Researcher: The target is a phage protein, with the sequence MKKKFTEDQAREIGEKLGIKWDKFDVDQFRRGMDVELEHGSRDALTNVTEDDPLVTGKIALAHLNEFPDYYDRLEKMEKEAEEFWGIEELKIK

The starting minibinder is SDEKEERILALFREFPKAKGEVDEDFVARLSPKDRAKLVAYGREAERLVDRISKEKGLTPFQTEALRAFMAHKVRRAVVALRIIANQ

Modelled complex:
Amino acid sequence: MKKKFTEDQAREIGEKLGIKWDKFDVDQFRRGMDVELEHGSRDALTNVTEDDPLVTGKIALAHLNEFPDYYDRLEKMEKEAEEFWGIEELKIK
Amino acid sequence: SDEKEERILALFREFPKAKGEVDEDFVARLSPKDRAKLVAYGREAERLVDRISKEKGLTPFQTEALRAFMAHKVRRAVVALRIIANQ
């Protein structure tokens, strides 16, 4: 994933969303926001956020509320799956 | 290898149903358009599993691991739609 959000941008969004940084840090949230851009203008068929940083942040927060290390787990799973199946080109449209 | 496949399946078991997963009340509240998107997305995921399984000659075990991976991607899309629906 290309890095899109800075730590300062992510901190600003997180504070607007009420994040206290006690369960996960700003960088975990920043990485999550970068990941959740997949639901934006990157793919017109799946663009539901219009790259809105607040909406993108809400999605990341929803996942981090499930597991504070959600994006570490996601990265590991997707990397292993891509290495095993070779599915880098096989995105759901 | 079998060990690699077991690790992939273990990772899917580490993503249990949580607060952000689909429930039937959420699906019922989606607009017909958004519900159709969700159904189409799930069907496309199934087509990809079938195609990759055939093209790569996957065993039934490998196919189910791929299916679990694609189901995870579908669940991620559901969370995004839930956030939009609550706007």

Modeller: The structures and binding effects are all predictions, so they may be mistaken.

Researcher: In binder helix 4, L66 rests against target W85. What does L66R do?

Modeller: It is predicted to be beneficial and becomes the template, the design on which further substitutions are made. Arginine keeps the W85 contact and adds a salt bridge to target E89. Its long stem probably stands in for leucine while its charged tip reaches the acid.

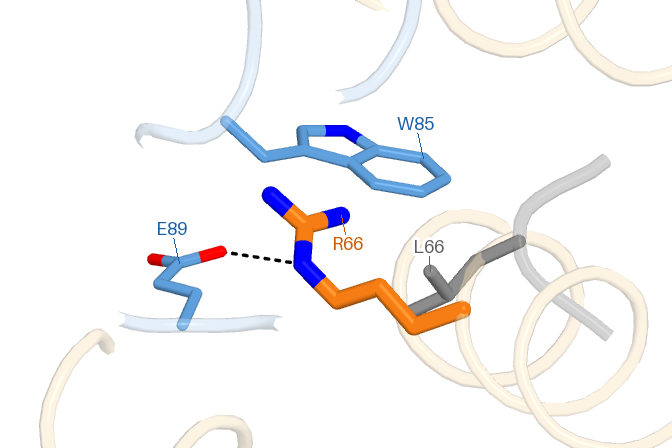
Binder substitution L66R, with the old side chain in gray, the new one in orange, and target W85 and E89 in blue. Dashes in these pictures mark polar contacts in a single prediction; the description keeps to bonds found in a majority of the models.

Researcher: Binder A77, on the same helix, has no steady contact with the target. How does A77F fare?

Modeller: It gives a large predicted gain and is carried forward. The ring lies against target H39, T46 and V48, and binder K37 gains a hydrogen bond to the backbone of target N47. Phenylalanine seems to cover a patch that alanine is too short to reach.

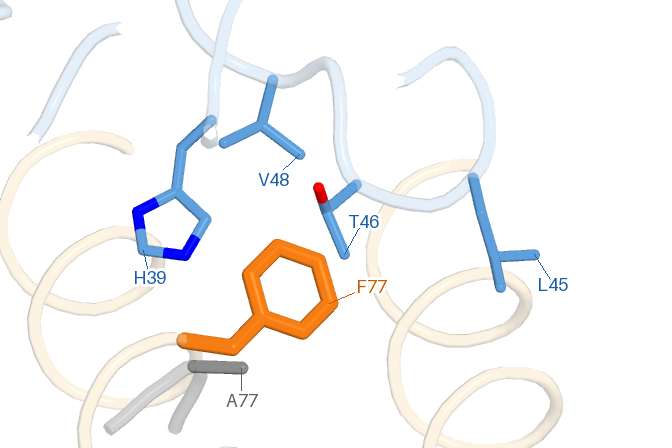
A77F with target H39, L45, T46 and V48.

Researcher: What about the reversion R66L, given that the arginine touches target W85 and pairs with E89?

Modeller: That is predicted to be neutral, so the template keeps arginine. Leucine holds on to W85 but loses the salt bridge. The bridge may matter less once binder F77 is present, though the contacts do not show why.

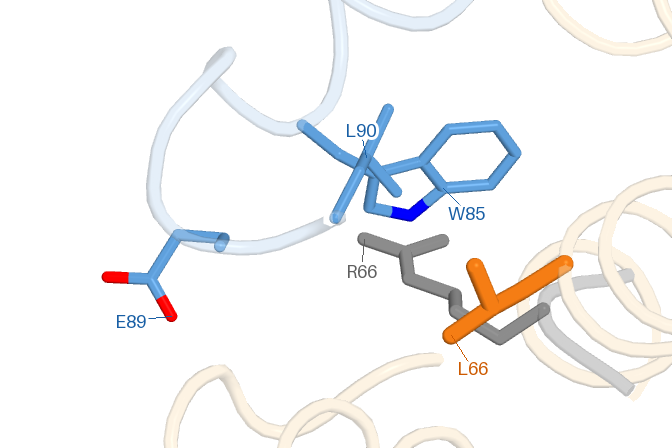
R66L with target W85, E89 and L90.

Researcher: In binder helix 3, L48 meets target E89, L90 and I92. What happens with L48F?

Modeller: The mutant scores level with the template and is not kept. The ring touches target E89, K91 and I92, while binder A45, M70 and K73 lose contacts with that stretch. The added bulk appears merely to redistribute the packing.

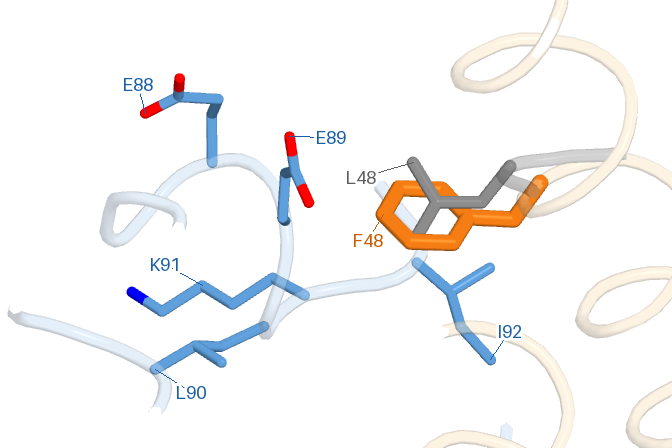
L48F with target E88, E89, L90, K91 and I92.

Researcher: And A65T, in helix 4, where alanine sits against target W85?

Modeller: No real change is predicted, and alanine stays. Threonine also touches W85, which suggests room for a slightly larger side chain but little reward for it.

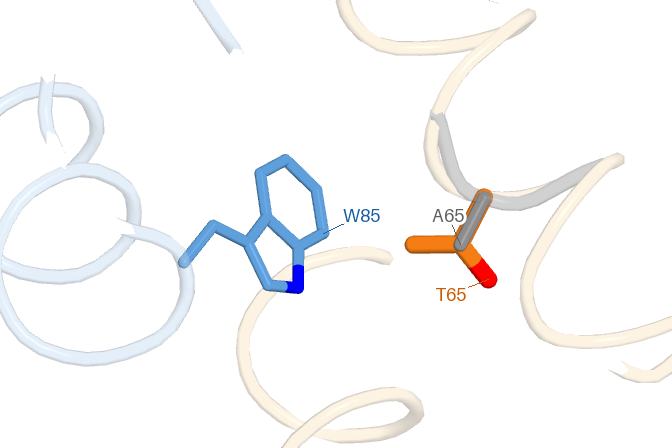
A65T beside target W85.

Researcher: Binder R76, in helix 4, forms salt bridges with target E36 and E38, hydrogen-bonds to Y70 and leans on L74. How does R76W compare?

Modeller: It scores far below the template. Tryptophan contacts target V35, E36, E38, H39, H63 and L74, and even hydrogen-bonds to E36, but both salt bridges and the Y70 bond are gone. Broad packing apparently cannot replace a positive charge at this acidic site.

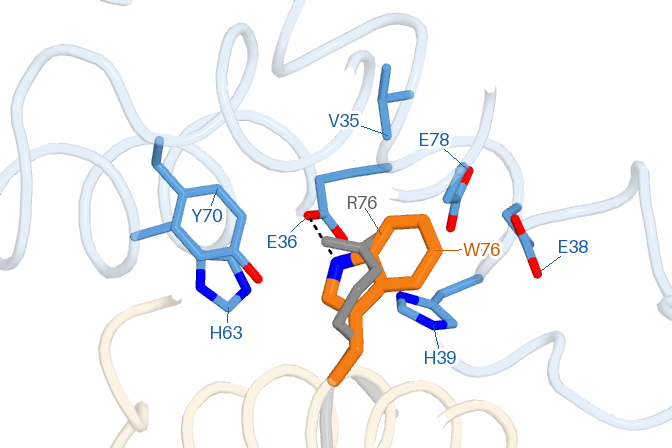
R76W with target V35, E36, E38, H39, H63, Y70 and E78.

Researcher: Y41V+I83F changes two helices. Binder Y41, in helix 3, touches target L45, T46 and I92, while binder I83, in helix 4, touches target K58 and I59. What is the result?

Modeller: A large predicted loss, and neither substitution is kept. Valine retains L45 and T46 but misses I92, and phenylalanine keeps I59 while trading K58 for A62. Binder A45 and K73 also lose target I92. A looser hold on the target's tail or an ill-fitting ring could be responsible, but the two effects cannot be separated.

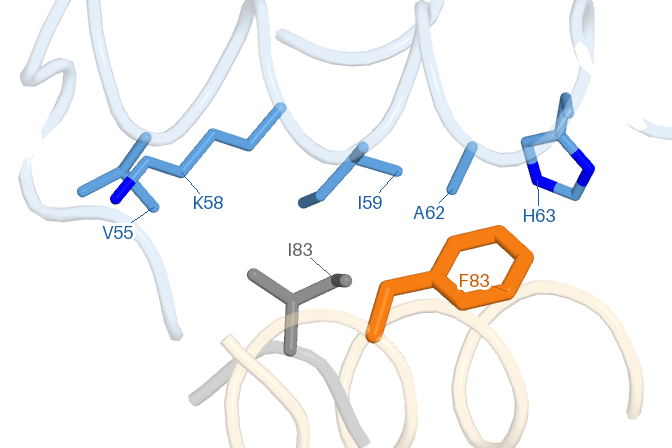
I83F with target V55, K58, I59, A62 and H63.

Researcher: Binder F69, in helix 4, nestles among target M77, E78, A81, W85 and L90. What does F69K do?

Modeller: It is predicted to be deleterious. Of those partners, lysine keeps only L90. A slim, charged chain is probably a poor replacement for a ring in this largely hydrophobic patch.

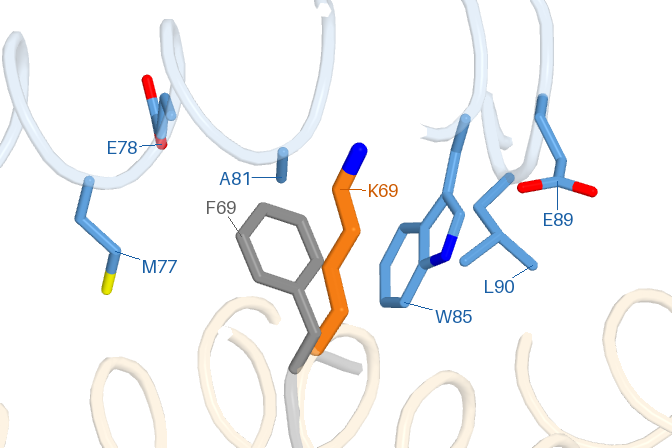
F69K with target M77, E78, A81, W85, E89 and L90.

Researcher: In the loop after binder helix 1, F15 lies against target Y70, R73, L74 and M77. What about F15D?

Modeller: The prediction is neutral, and the template is unchanged. Aspartate touches only M77, but binder K17 now forms a salt bridge with target E66 and contacts Y70. These new interactions may offset the lost ring.

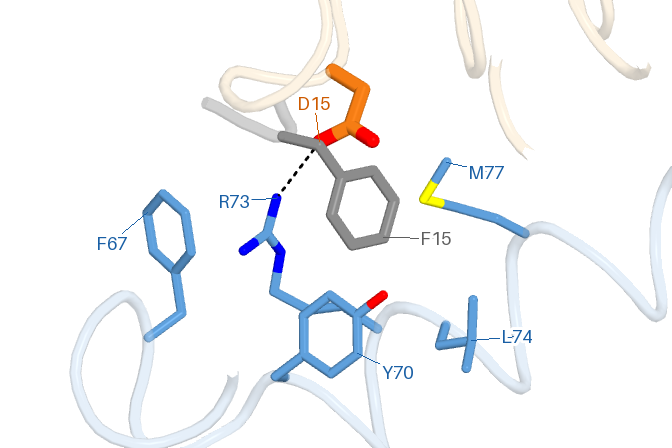
F15D with target F67, Y70, R73, L74 and M77.

Researcher: Binder F12, in helix 1, contacts target M77, and binder I84, in helix 4, contacts target V48 and T49. How does F12L+I84K score?

Modeller: Above the template, so both substitutions are carried forward. Leucine still meets M77, and lysine keeps V48 but not T49. Elsewhere, binder K56 gains a salt bridge to target E88 and a hydrogen bond to the W85 backbone, while binder R76 settles against target H39. The predicted gain may come from a small shift in how the binder sits, and neither substitution can be credited alone.

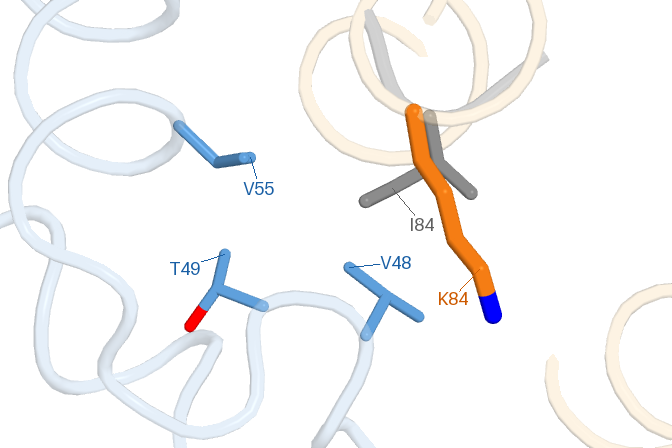
I84K with target V48, T49 and V55.

Researcher: Binder K73, in helix 4, hydrogen-bonds to the backbone of target L90 and touches I92. What follows from K73S?

Modeller: It scores about the same, and lysine stays. Serine makes no lasting contact with the target, although binder E44 picks up target I92. The lysine's interactions seem dispensable.

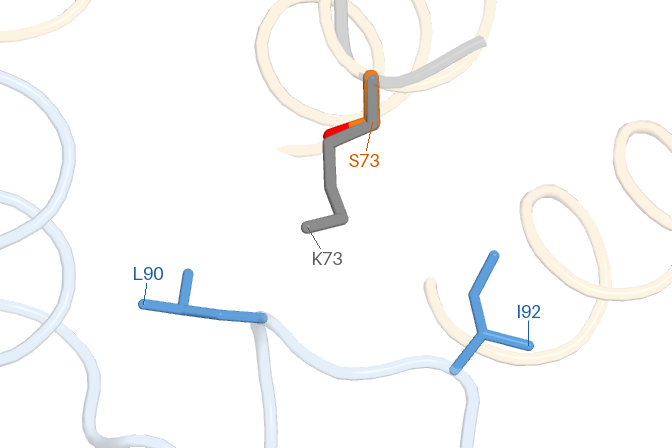
K73S with target L90 and I92.

Researcher: In this template, binder R76 pairs with target E36 and E38, bonds to Y70 and touches H39 and L74. What does R76I give?

Modeller: A predicted loss. Isoleucine only grazes target E38, H39, H63, Y70 and L74. It presumably lacks both the reach and the charge to engage the acids.

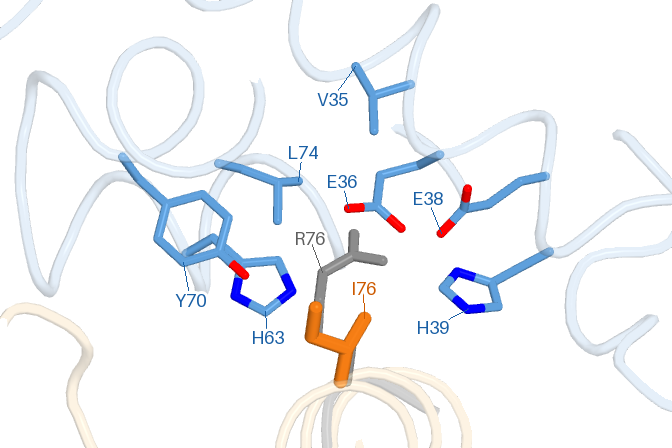
R76I with target V35, E36, E38, H39, H63, Y70 and L74.

Researcher: And K73R, replacing the binder lysine that contacts target I92 and the L90 backbone?

Modeller: It is predicted to be neutral and is not adopted. Arginine keeps the backbone bond, leans on L90 instead of I92 and adds a salt bridge to target E78. With serine, lysine and arginine scoring alike, polar contacts here may only just repay the cost of displacing water.

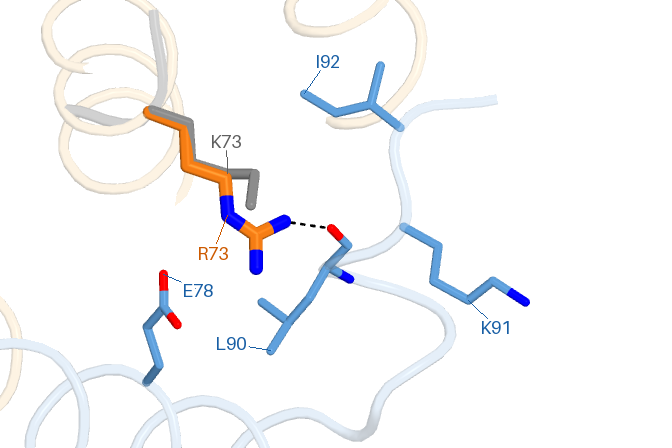
K73R with target E78, L90, K91 and I92.

Researcher: Binder A80, in helix 4, faces target H39 and I59 and touches both. How does A80F do?

Modeller: This mutant scores below the template. The ring finds no new partners, and among several shifts elsewhere, binder K37 loses its hydrogen bond to target N47. Alanine probably fits closely already, so extra bulk may nudge the surfaces out of register.

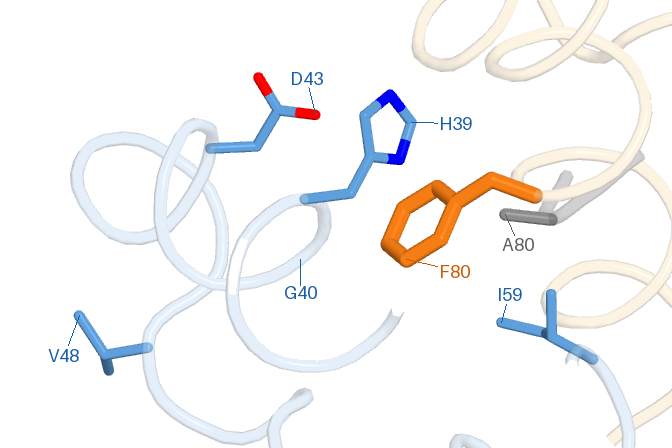
A80F with target H39, G40, D43, V48 and I59.

Researcher: In helix 3, binder K56 forms salt bridges with target E88 and E89 and bonds to the W85 backbone. What is the effect of K56R?

Modeller: Neither gain nor loss is predicted, so lysine remains. Arginine preserves the backbone bond and the E89 bridge but not the one to E88. Either positive side chain seems to serve.

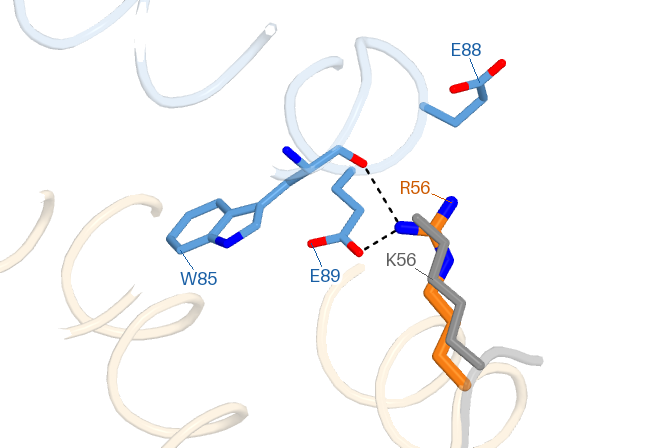
K56R with target W85, E88 and E89.

Researcher: Binder I8, in helix 1, sits against target E80, A81, F84 and W85, and binder R76 engages target E36, E38, H39, Y70 and L74. What about I8M+R76S?

Modeller: The pair is predicted to be strongly deleterious. Methionine keeps the isoleucine's partners and adds target M77, whereas serine merely brushes target H39, H63 and Y70. Losing the arginine's salt bridges is the likelier cause, given the other substitutions there, but methionine may contribute.

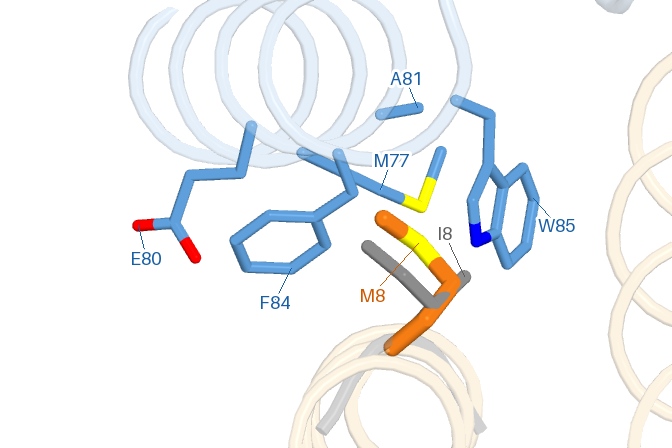
I8M with target M77, E80, A81, F84 and W85.

Researcher: What does F15R do to the binder loop, where the ring contacts target Y70, R73, L74 and M77?

Modeller: It brings a predicted loss. Arginine touches only target F67 and Y70. Like aspartate, it gives up most of the ring's packing, but binder K17 gains no compensating salt bridge. A positive charge may also be unwelcome near target R73.

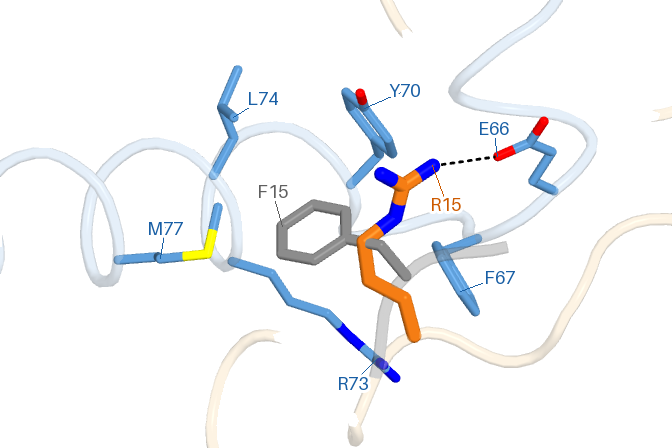
F15R with target E66, F67, Y70, R73, L74 and M77.

Researcher: Which design ranks highest overall?

Modeller: The one carrying F12L+L66R+A77F+I84K. It scores far above the start, and its interface is predicted with confidence.

Its sequence is SDEKEERILALLREFPKAKGEVDEDFVARLSPKDRAKLVAYGREAERLVDRISKEKGLTPFQTEARRAFMAHKVRRFVVALRIKANQ

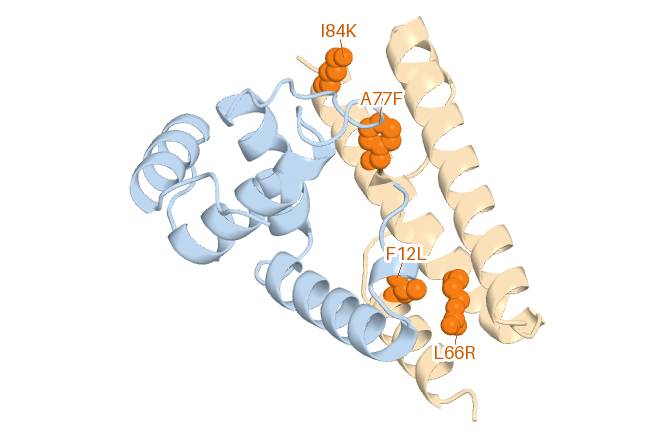
The whole final complex, with the target in pale blue, the binder in pale orange and the side chains that differ from the start as orange spheres.

Researcher: What does this target want from a binder?

Modeller: The predictions favor an interface built around binder helix 4. They call for arginine at position 76 to pair with target E36 and E38, phenylalanine at 77 to cover target H39, T46 and V48, and phenylalanine at 69 for the hydrophobic patch around target M77, A81 and W85. Binder position 80 does better small.

Positive side chains at binder 56 and 66 suit the acidic stretch around target E89, although leucine does as well at 66 once binder F77 is present. Binder L12 and K84 are favored as a pair, while positions 48, 65 and 73 tolerate the alternatives tried. Binder 15 accepts phenylalanine or aspartate, the latter perhaps with help from its neighbor K17.

The predictions argue against replacing binder R76 with an uncharged residue, putting lysine at 69 or arginine at 15, crowding position 80 with a ring, or combining Y41V+I83F. Added bulk is favored where it reaches an uncovered part of the target, and brings no predicted gain where it only rearranges existing contacts.